# Designing an antibody Fv against ArsR

The target is the regulatory protein ArsR from Cytophagales, or possibly one domain of it. The binder, an antibody Fv, sits on a site made of helices, strands and adjoining loops.

Target sequence: MRLKNISLNYGMRVFKALSEEARVRILHLLMQNEELCISDLEHILEFTQTKTSRHVTYLKNAGLIGSRKKDQWTFYYVLDEAHEILNQILKFIKKDQNLLRDQEVYEILHSNRELAINKIENNPYRK

Starting design: VH: QVQLVQSGAEVKKPGASVKVSCKASGYTFTPHFINWMRQAPGQGLEWMGWIDPNNRTTKYADKFQGRVTFTLDTSISTAYMELSRLRSDDTAVYYCARALGVFRSALDYWGQGTLVTVSS VL: DVVMTQSPLSLPVTLGQPASISCRSSQSLELLYDVDLLHWYLQKPGQSPQLLIYKASNRFSGVPDRFSGSGSGTDFTLKISRVEAEDVGVYYCMQSDYTPFTFGQGTKLEIK

The two are predicted to dock like this:
Amino acid sequence: MRLKNISLNYGMRVFKALSEEARVRILHLLMQNEELCISDLEHILEFTQTKTSRHVTYLKNAGLIGSRKKDQWTFYYVLDEAHEILNQILKFIKKDQNLLRDQEVYEILHSNRELAINKIENNPYRK
Amino acid sequence: QVQLVQSGAEVKKPGASVKVSCKASGYTFTPHFINWMRQAPGQGLEWMGWIDPNNRTTKYADKFQGRVTFTLDTSISTAYMELSRLRSDDTAVYYCARALGVFRSALDYWGQGTLVTVSS
Amino acid sequence: DVVMTQSPLSLPVTLGQPASISCRSSQSLELLYDVDLLHWYLQKPGQSPQLLIYKASNRFSGVPDRFSGSGSGTDFTLKISRVEAEDVGVYYCMQSDYTPFTFGQGTKLEIK
């Protein structure tokens, strides 16, 4: 995989997005787990609805994440354009205790079938 | 049941274009990326790219950039792949497939394939 | 591009016996937390590929439990505990961690 040529403007939007711990934690979960709905982000990160919505909206307006509906839920995911840059940056902090804890909470909820992704009609994890 | 049904086989001359359709049924079309692959006779599989039906963004493998275009008609749950300036080495079976998750995922359901033969 | 290398390329197997197919990537397929975006497909004679295993070890819906996947990083294995006649075909691994997505060369499983 080769690195993209990106504009200064786009790069600055990425750096600004990453300047807030809440958004780094959101992006980390989305990079690891493909997509999450907003209520699951609230649950895992222990954010209020208002805090989660503010940061998700920021990331979407910055052009770093997209959204799509599956059944009754809106799922957010990292856009392909942002994947390579975020992967390169987040690799350096992936052993941080808070990021590891966030992923452990995700894994517990997923194994207990409590996430929205576990409940959609075309659930890829259904067995 | 999830199903992807492709258009029929085509015979084309070098320099022409081909447009293959892929009609989806049995699931909500919009949230699932559609990928395109091809398989030359007796050869392995080659990924050509994907399209996001939600916002129509595309990714093309560099090898096909400039010659391939992915489009959609969401009203009939159909994806299209058009390959232009055909050469004899474009002779292959072309497949569409649905992404299981977002775009970096397995391809859970595949179309039956469309043989495109390019000959003079 | 990530090169996926399968071995063996030809695999004659006696009915009821185990089979094992190796897939190696030219670079690690781990995105942040040991999530291996490596998948296995079977293409039966005259058919399109069908998904068997996703994310290295997860069986897709409807796939018999005699199929299992394992491995991480660069080395992955598909195992069939007891080969049946319906398992004949060409097996492909595919990585979806980096674009372009790339497939192994294929392993043709035949009953001898």
């Amino acid at each position: 995989m080769r690195l993209k040529n990106i504009s200064l403007n786009y790069g600055m939007r990425v750096f600004k997005a990453l300047s807030e711990e809440a958004r780094v934690r959101i992006l980390h979960l989305l990079m690891q787990n493909e997509e999450l709905c907003i209520s699951d982000l609230e649950h895992i990160l222990e954010f209020t609805q208002t805090k989660t919505s503010r940061h998700v909206t920021y990331l979407k307006n910055a052009g770093l994440i997209g959204s799509r509906k599956k059944d009754q839920w809106t799922f957010y995911y990292v856009l392909d354009e942002a994947h390579e840059i975020l992967n390169q940056i987040l690799k350096f902090i992936k052993k941080d205790q808070n990021l590891l804890r966030d992923q452990e909470v995700y894994e517990i909820l997923h194994s207990n079938r409590e996430l929205a992704i576990n409940k959609i009609e075309n659930n890829p994890y259904r067995k | 049941q999830v199903q992807l049904v492709q258009s029929g086989a085509e015979v084309k001359k070098p320099g022409a274009s081909v447009k293959v359709s892929c009609k989806a049924s049995g699931y909500t079309f919009t949230p699932h990326f559609i990928n395109w692959m091809r398989q030359a006779p007796g050869q392995g599989l080659e990924w050509m790219g994907w399209i996001d039906p939600n916002n129509r963004t595309t990714k093309y493998a560099d090898k096909f950039q400039g010659r391939v275009t992915f489009t959609l008609d969401t009203s009939i749950s159909t994806a299209y792949m058009e390959l232009s300036r055909l050469r004899s080495d474009d002779t292959a079976v072309y497949y569409c497939a649905r992404a299981l998750g977002v775009f970096r995922s397995a391809l859970d359901y595949w179309g039956q394939g469309t043989l495109v033969t390019v000959s003079s | 591009d990530v090169v996926m290398t399968q071995s063996p390329l030809s695999l004659p197997v006696t009915l009821g016996q185990p089979a094992s197919i190796s897939c190696r990537s030219s670079q690690s397929l781990e995105l942040l937390y040991d999530v291996d975006l490596l998948h296995w497909y079977l293409q039966k004679p005259g058919q399109s590929p069908q998904l068997l295993i996703y994310k290295a070890s997860n069986r897709f819906s409807g796939v018999p439990d005699r199929f299992s996947g394992s491995g991480s990083g660069t080395d992955f294995t598909l195992k069939i505990s007891r080969v049946e006649a319906e398992d004949v075909g060409v097996y492909y691994c595919m990585q979806s961690d980096y674009t372009p997505f790339t497939f192994g060369q294929g392993t043709k499983l035949e009953i001898k």

All structures and outcomes here are computed predictions, plausible but unverified by measurement. Binder residues are marked heavy or light, and numbering runs sequentially along each chain rather than by an antibody scheme. Each candidate is built on the running best and compared with it.

1. If light Asp97Leu, in CDR-L3, were adopted, would it be worth keeping? Yes, predicted binding improves greatly. The aspartate has no steady partner, while the leucine grazes the target's His83. Elsewhere, light Glu30 gains a backbone hydrogen bond to target Lys91, and a few contacts lapse. So light a touch hardly explains the gain, but removing a negative charge near the target's acidic Asp80 and Glu84 may help. This candidate becomes the running best.

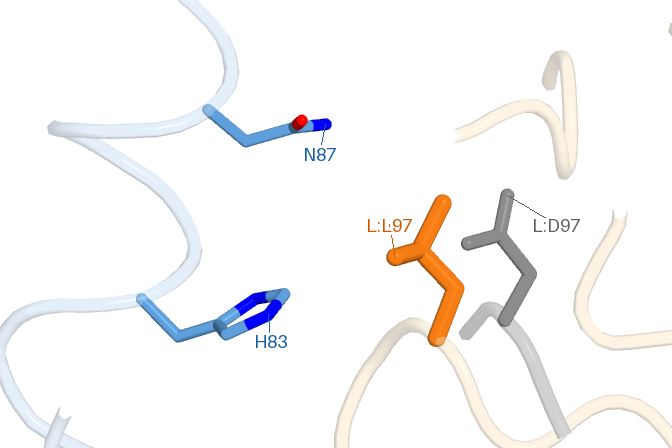
Light Asp97Leu beside target His83 and Asn87, with the old side chain gray, the new one orange and target residues blue. Here and below, any dashes link polar atoms that lie close in one sampled model; the description keeps to bonds found in a majority of the models.

2. Does light Leu32Tyr, in CDR-L1, reduce affinity for the target? Yes, predicted affinity falls sharply. The leucine nestles among the target's helical residues His28, Gln32, Leu90 and Lys91. Tyrosine keeps these neighbours and hydrogen bonds to His28, but its backbone bond moves from target Gln32 to Asn87, and heavy Val102 and light Glu30 lose backbone bonds. Fitting a polar hydroxyl here may shift the surrounding interface. Leucine stays.

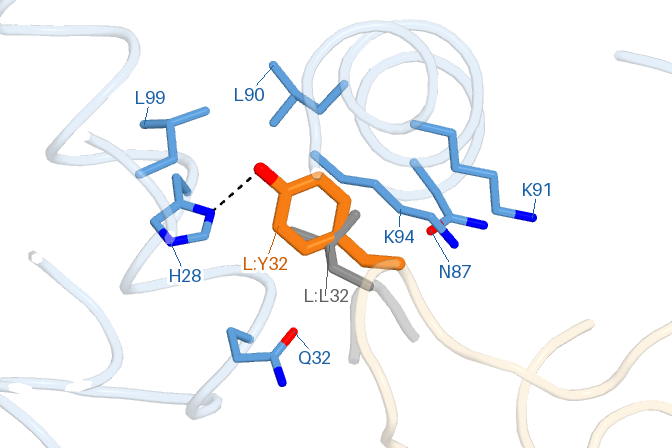
Light Leu32Tyr among target His28, Gln32, Asn87, Leu90, Lys91 and Lys94.

3. After light Lys55Phe, in CDR-L2, does the binder attach better than before? No, it is predicted to attach far less well. The lysine forms a salt bridge with Glu34 on a target loop, which an uncharged ring cannot replace. Losing that pairing is a likely cause, though the candidate cannot be placed reliably enough to read its contacts. The swap is dropped.

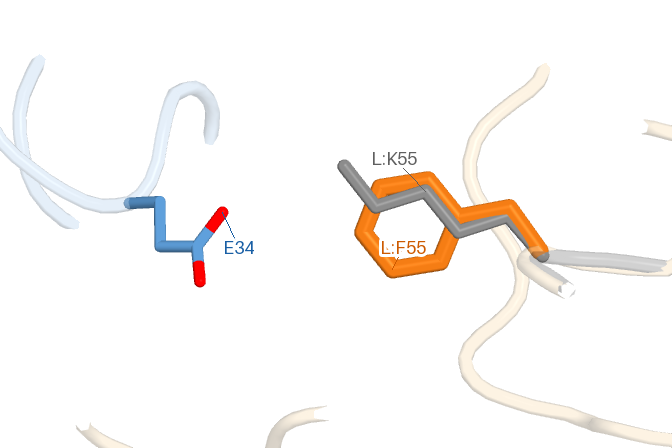
Light Lys55Phe near target Glu34, laid onto the earlier design's pose.

4. Does light Leu31Ala, in CDR-L1, compromise binding? Yes, modelled binding suffers badly. The leucine rests against target Gln32, whereas alanine only brushes target Asn87 and Lys91. Next door, light Leu32 loses its hold on target His28 and Gln32, and new polar contacts from heavy Arg104 and light Glu30 do not compensate. The larger side chain probably helps seat this loop, and it is retained.

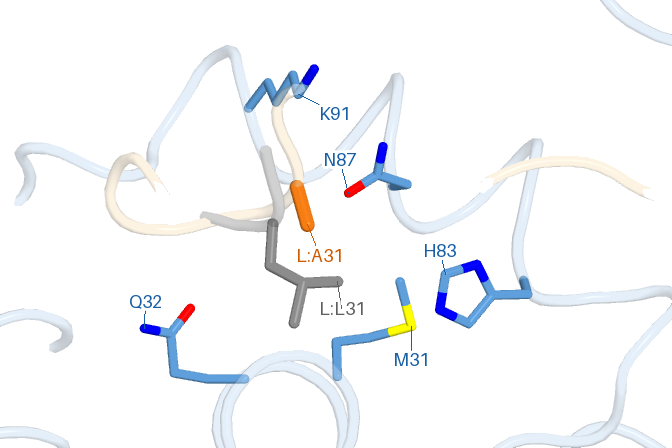
Light Leu31Ala with target Met31, Gln32, Asn87 and Lys91.

5. What verdict would you give heavy Asp52Tyr in CDR-H2 together with heavy Phe103Ser in CDR-H3? Neutral; predicted binding is flat. The first swap trades a salt bridge to target Arg68 for glancing contact with the strands. The second replaces a ring lying against target Tyr77 and Asp80 with a hydroxyl that bonds to Asp80, while heavy Lys59 loses its salt bridge there. Gains and losses may cancel, but the swaps cannot be judged separately. Neither is kept.

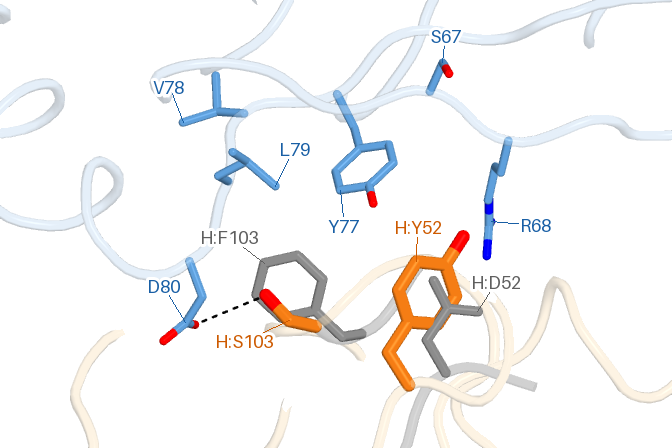
Heavy Asp52Tyr and Phe103Ser with target Ser67, Arg68, Tyr77 and Asp80.

6. Could heavy Val102Lys, in CDR-H3, weaken the interaction? Yes, it is expected to weaken it severely. The valine lies against target Glu34, Glu35 and Tyr77, and its backbone bonds to Glu34. Lysine might seem a natural partner for two glutamates, yet no dependable bound arrangement emerges. Perhaps the spot needs a compact nonpolar group and cannot house a long charged one. Valine remains.

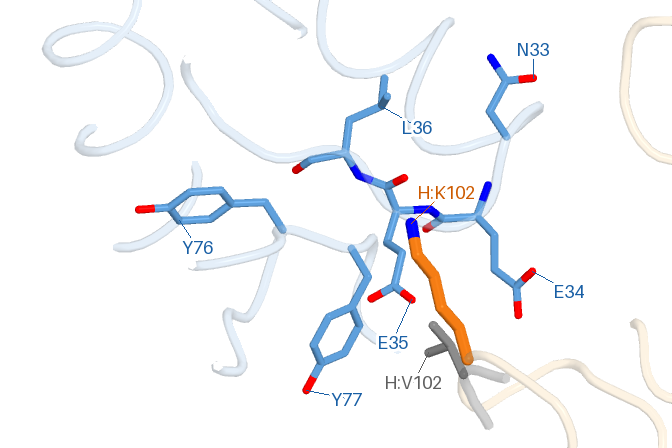
Heavy Val102Lys near target Glu34, Glu35 and Tyr77, laid onto the earlier design's pose.

7. Would light Leu32Thr be worth keeping? No, predicted binding declines steeply. Threonine is shorter and more polar than leucine, so it probably fills the space between target His28, Gln32, Leu90 and Lys91 poorly. Its own contacts are unknown, because this candidate's placement is uncertain. The running best stands.

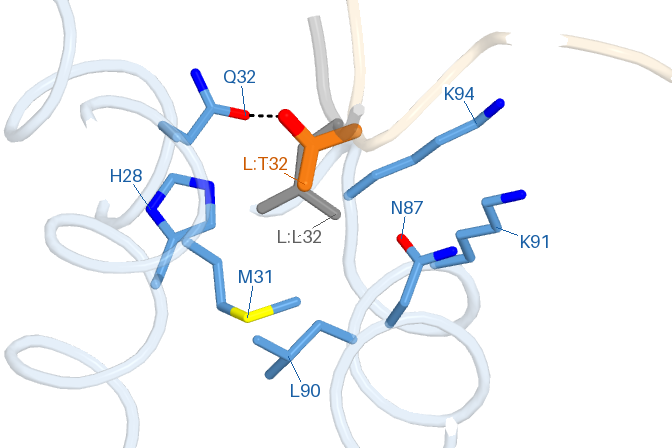
Light Leu32Thr among target His28, Gln32, Leu90 and Lys91.

8. Do heavy Pro31Asp in CDR-H1 and heavy Asn54Gly in CDR-H2 together reduce affinity? No, predicted affinity increases. Like the proline, the aspartate touches target Lys70 and bonds through its backbone to target Arg68, but it adds a salt bridge to Arg126 in the target's tail. Glycine gives up the asparagine's faint contact with the strand, and heavy Val102 loses its backbone bond to target Glu34. An acid plausibly suits this basic patch, though neither swap can be credited alone. Both enter the running best.

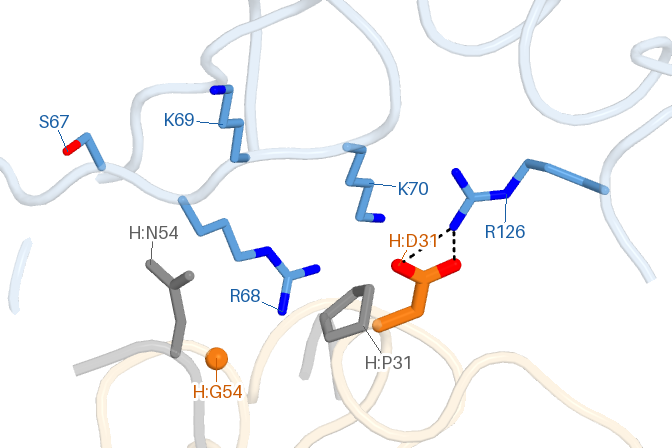
Heavy Pro31Asp and Asn54Gly with target Arg68, Lys69, Lys70 and Arg126.

9. With light Leu32Val, does the binder attach better? No, it is predicted to attach less well. Of the leucine's packing partners on the target, valine keeps only Leu90, and its backbone bonds to Asn87 instead of Gln32 and Lys94. Light Tyr33 and light Tyr98 also lose hydrogen bonds. Being nonpolar is apparently not enough without the length to span the site. Leucine is kept.

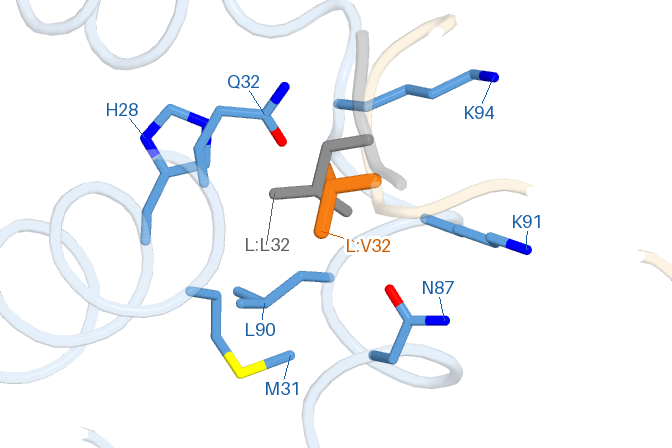
Light Leu32Val among target His28, Gln32, Asn87, Leu90 and Lys94.

10. Does heavy Gly54Gln compromise binding? It doesn't; it strengthens predicted binding. Where glycine makes no lasting contact, glutamine lies along target Arg68 and Lys69 and hydrogen bonds to the Lys69 backbone. Its length probably lets the amide reach a strand that the original asparagine only skims. Heavy Thr28 also gains bonds to the backbone of target Lys127. The swap is carried forward.

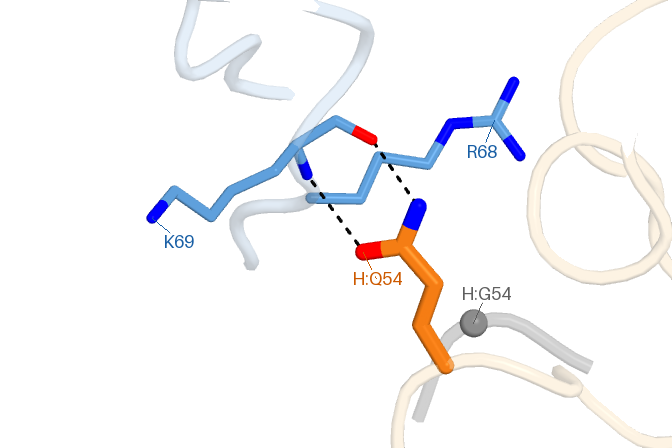
Heavy Gly54Gln beside target Arg68 and Lys69.

11. What verdict would you give heavy Phe103Thr? Neutral; computed binding hardly moves. Threonine keeps the phenylalanine's contact with target Tyr77 but not with Asp80. Elsewhere, heavy Thr30 and heavy Asp52 engage target Arg68 while heavy Thr28 releases target Lys127. Together with the earlier serine, this suggests that the ring is dispensable. The running best is unchanged.

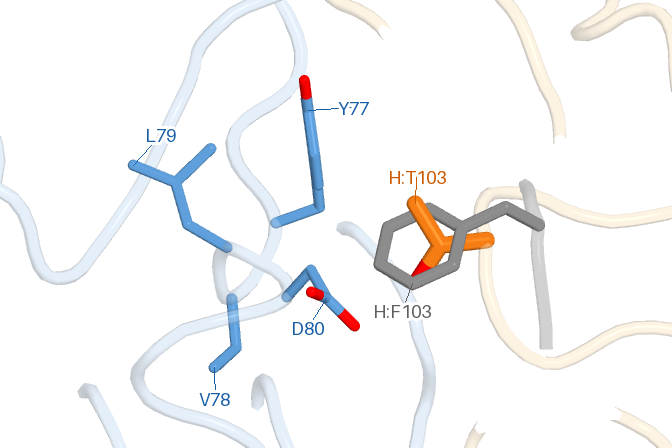
Heavy Phe103Thr with target Tyr77, Val78, Leu79 and Asp80.

12. Could heavy Tyr27Asp, in CDR-H1, weaken the interaction? Unlikely; it is predicted to stay similar. The tyrosine only just reaches Lys127, the target's last residue, and the aspartate finds no steady partner despite that nearby positive charge. Neither side chain seems to contribute much at this edge of the interface. The swap is not taken up.

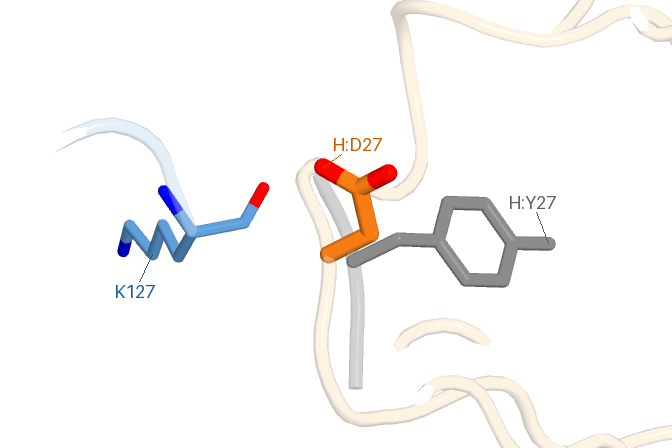
Heavy Tyr27Asp near target Lys127.

13. Would heavy Lys59Tyr in CDR-H2 and light Tyr33Trp in CDR-L1 be worth adopting together? No, predicted binding declines. The heavy swap removes a like-charge approach to target Lys4, but also the salt bridge to target Asp80. In the light chain, tryptophan still touches target Lys94 and Leu100, yet loses the tyrosine's hydrogen bonds to His28 and the Lys94 backbone, along with its packing against His28, Gln32 and Gln103. Light Leu31 and Leu32 lose contacts too. Either swap could be responsible, and both are dropped.

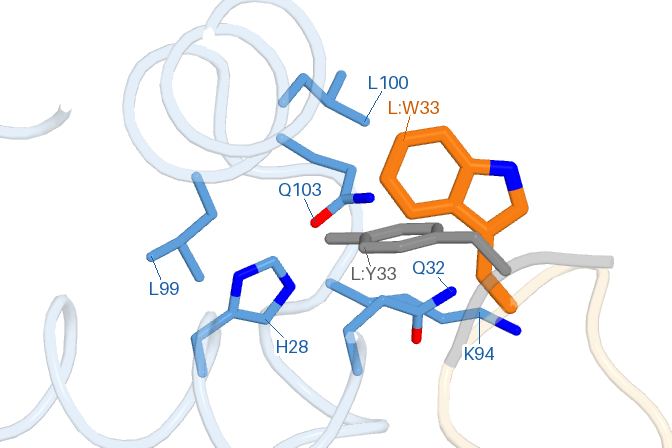
Light Tyr33Trp among target His28, Gln32, Lys94, Leu100 and Gln103.

14. Does light Leu32Phe reduce affinity? No, predicted affinity holds steady. The ring keeps all the leucine's packing partners and adds target Met31, Asn87 and Lys94, although the backbone bond to Lys94 goes. Since phenylalanine is tyrosine without the hydroxyl, that group, more than bulk, probably accounts for the tyrosine result. The wider contact brings no clear benefit, so leucine stays.

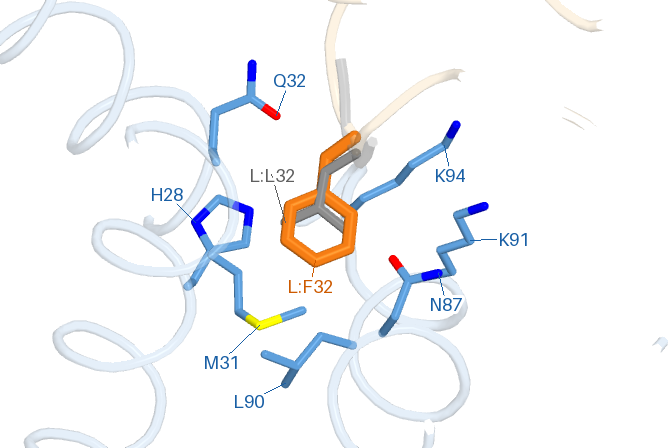
Light Leu32Phe among target His28, Met31, Gln32, Asn87, Leu90 and Lys91.

15. After heavy Asp31Leu and, in CDR-L3, light Thr99Asn, does the binder attach better? No, it is expected to attach about as before. The leucine keeps the contacts with target Arg68 and Lys70 but forfeits the salt bridge to Arg126. The asparagine preserves the threonine's hydrogen bond to target Asp80, loses the one to Lys4 and adds a backbone bond to Glu84. The salt bridge may therefore be inessential, unless the light swap offsets its loss. Neither is kept.

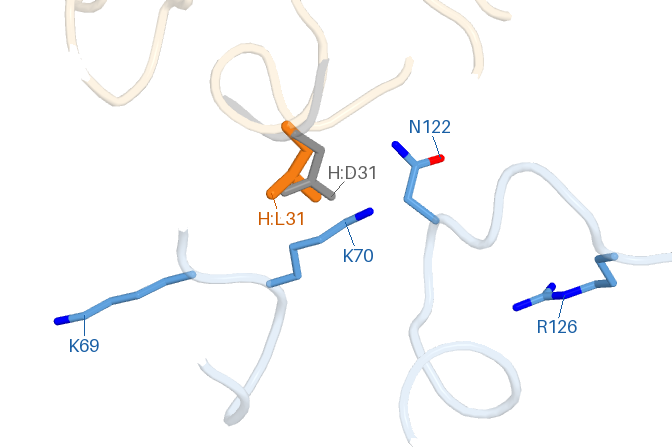
Heavy Asp31Leu with target Lys69, Lys70, Asn122 and Arg126.

16. Does heavy Thr28Tyr, in CDR-H1, compromise binding? No, modelled binding is intact. The threonine's hydrogen bonds to the backbone of target Lys127 give way to a ring resting on target Tyr125 and Arg126, while heavy Arg98 picks up a bond to Lys127. The target's tail seems to accept either kind of contact. Threonine is retained.

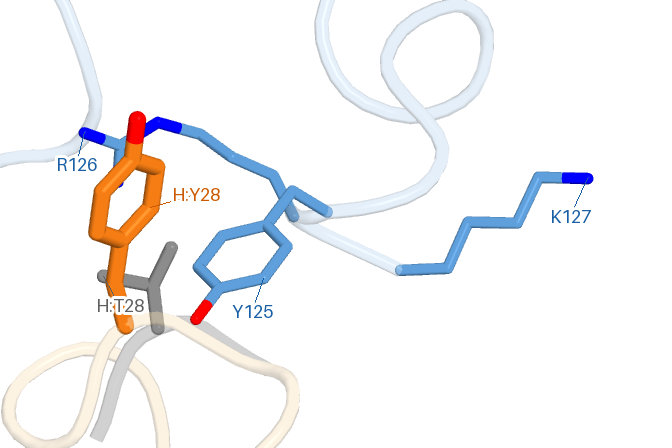
Heavy Thr28Tyr beside target Tyr125, Arg126 and Lys127.

The best design overall is candidate 10, which differs from the start by light Asp97Leu, heavy Pro31Asp and heavy Asn54Gln. It is predicted to bind far better than the starting design, and its interface is modelled with confidence.

Final design: VH: QVQLVQSGAEVKKPGASVKVSCKASGYTFTDHFINWMRQAPGQGLEWMGWIDPQNRTTKYADKFQGRVTFTLDTSISTAYMELSRLRSDDTAVYYCARALGVFRSALDYWGQGTLVTVSS VL: DVVMTQSPLSLPVTLGQPASISCRSSQSLELLYDVDLLHWYLQKPGQSPQLLIYKASNRFSGVPDRFSGSGSGTDFTLKISRVEAEDVGVYYCMQSLYTPFTFGQGTKLEIK

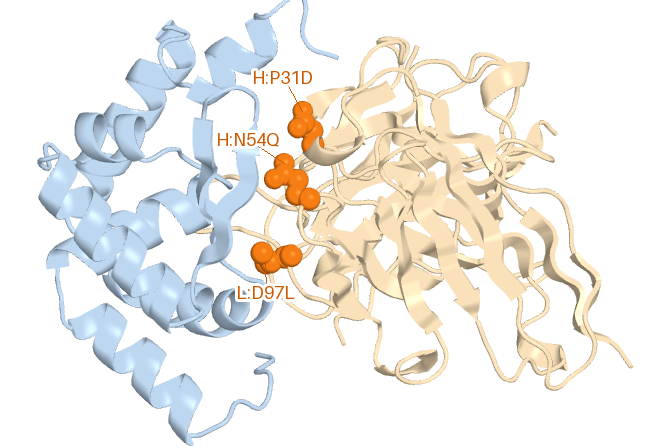
The whole final complex, with the target pale blue, the binder pale orange and the side chains that differ from the start as orange spheres.

Against the target's helices, the predictions favor a closely seated CDR-L1. Light position 32 needs a sizeable nonpolar side chain, leucine or phenylalanine, and fares worse with shorter or hydroxyl-bearing ones. Light 31 prefers leucine to alanine, and tyrosine is the safer choice at light 33, though its replacement appears only in a pair. At light 97, near target His83, leucine is strongly favored over aspartate.

Around target Glu34, the predictions favor lysine at light 55 for the salt bridge and compact valine at heavy 102; phenylalanine at the former and lysine at the latter are best avoided. Along the target's basic strand, they favor glutamine at heavy 54, long enough to bond to the backbone. Aspartate at heavy 31 and lysine at heavy 59 are reasonable charge partners for target Arg126 and Asp80, although the evidence comes only from paired swaps. Heavy 27, 28 and 103 tolerate the changes tried, with no predicted gain.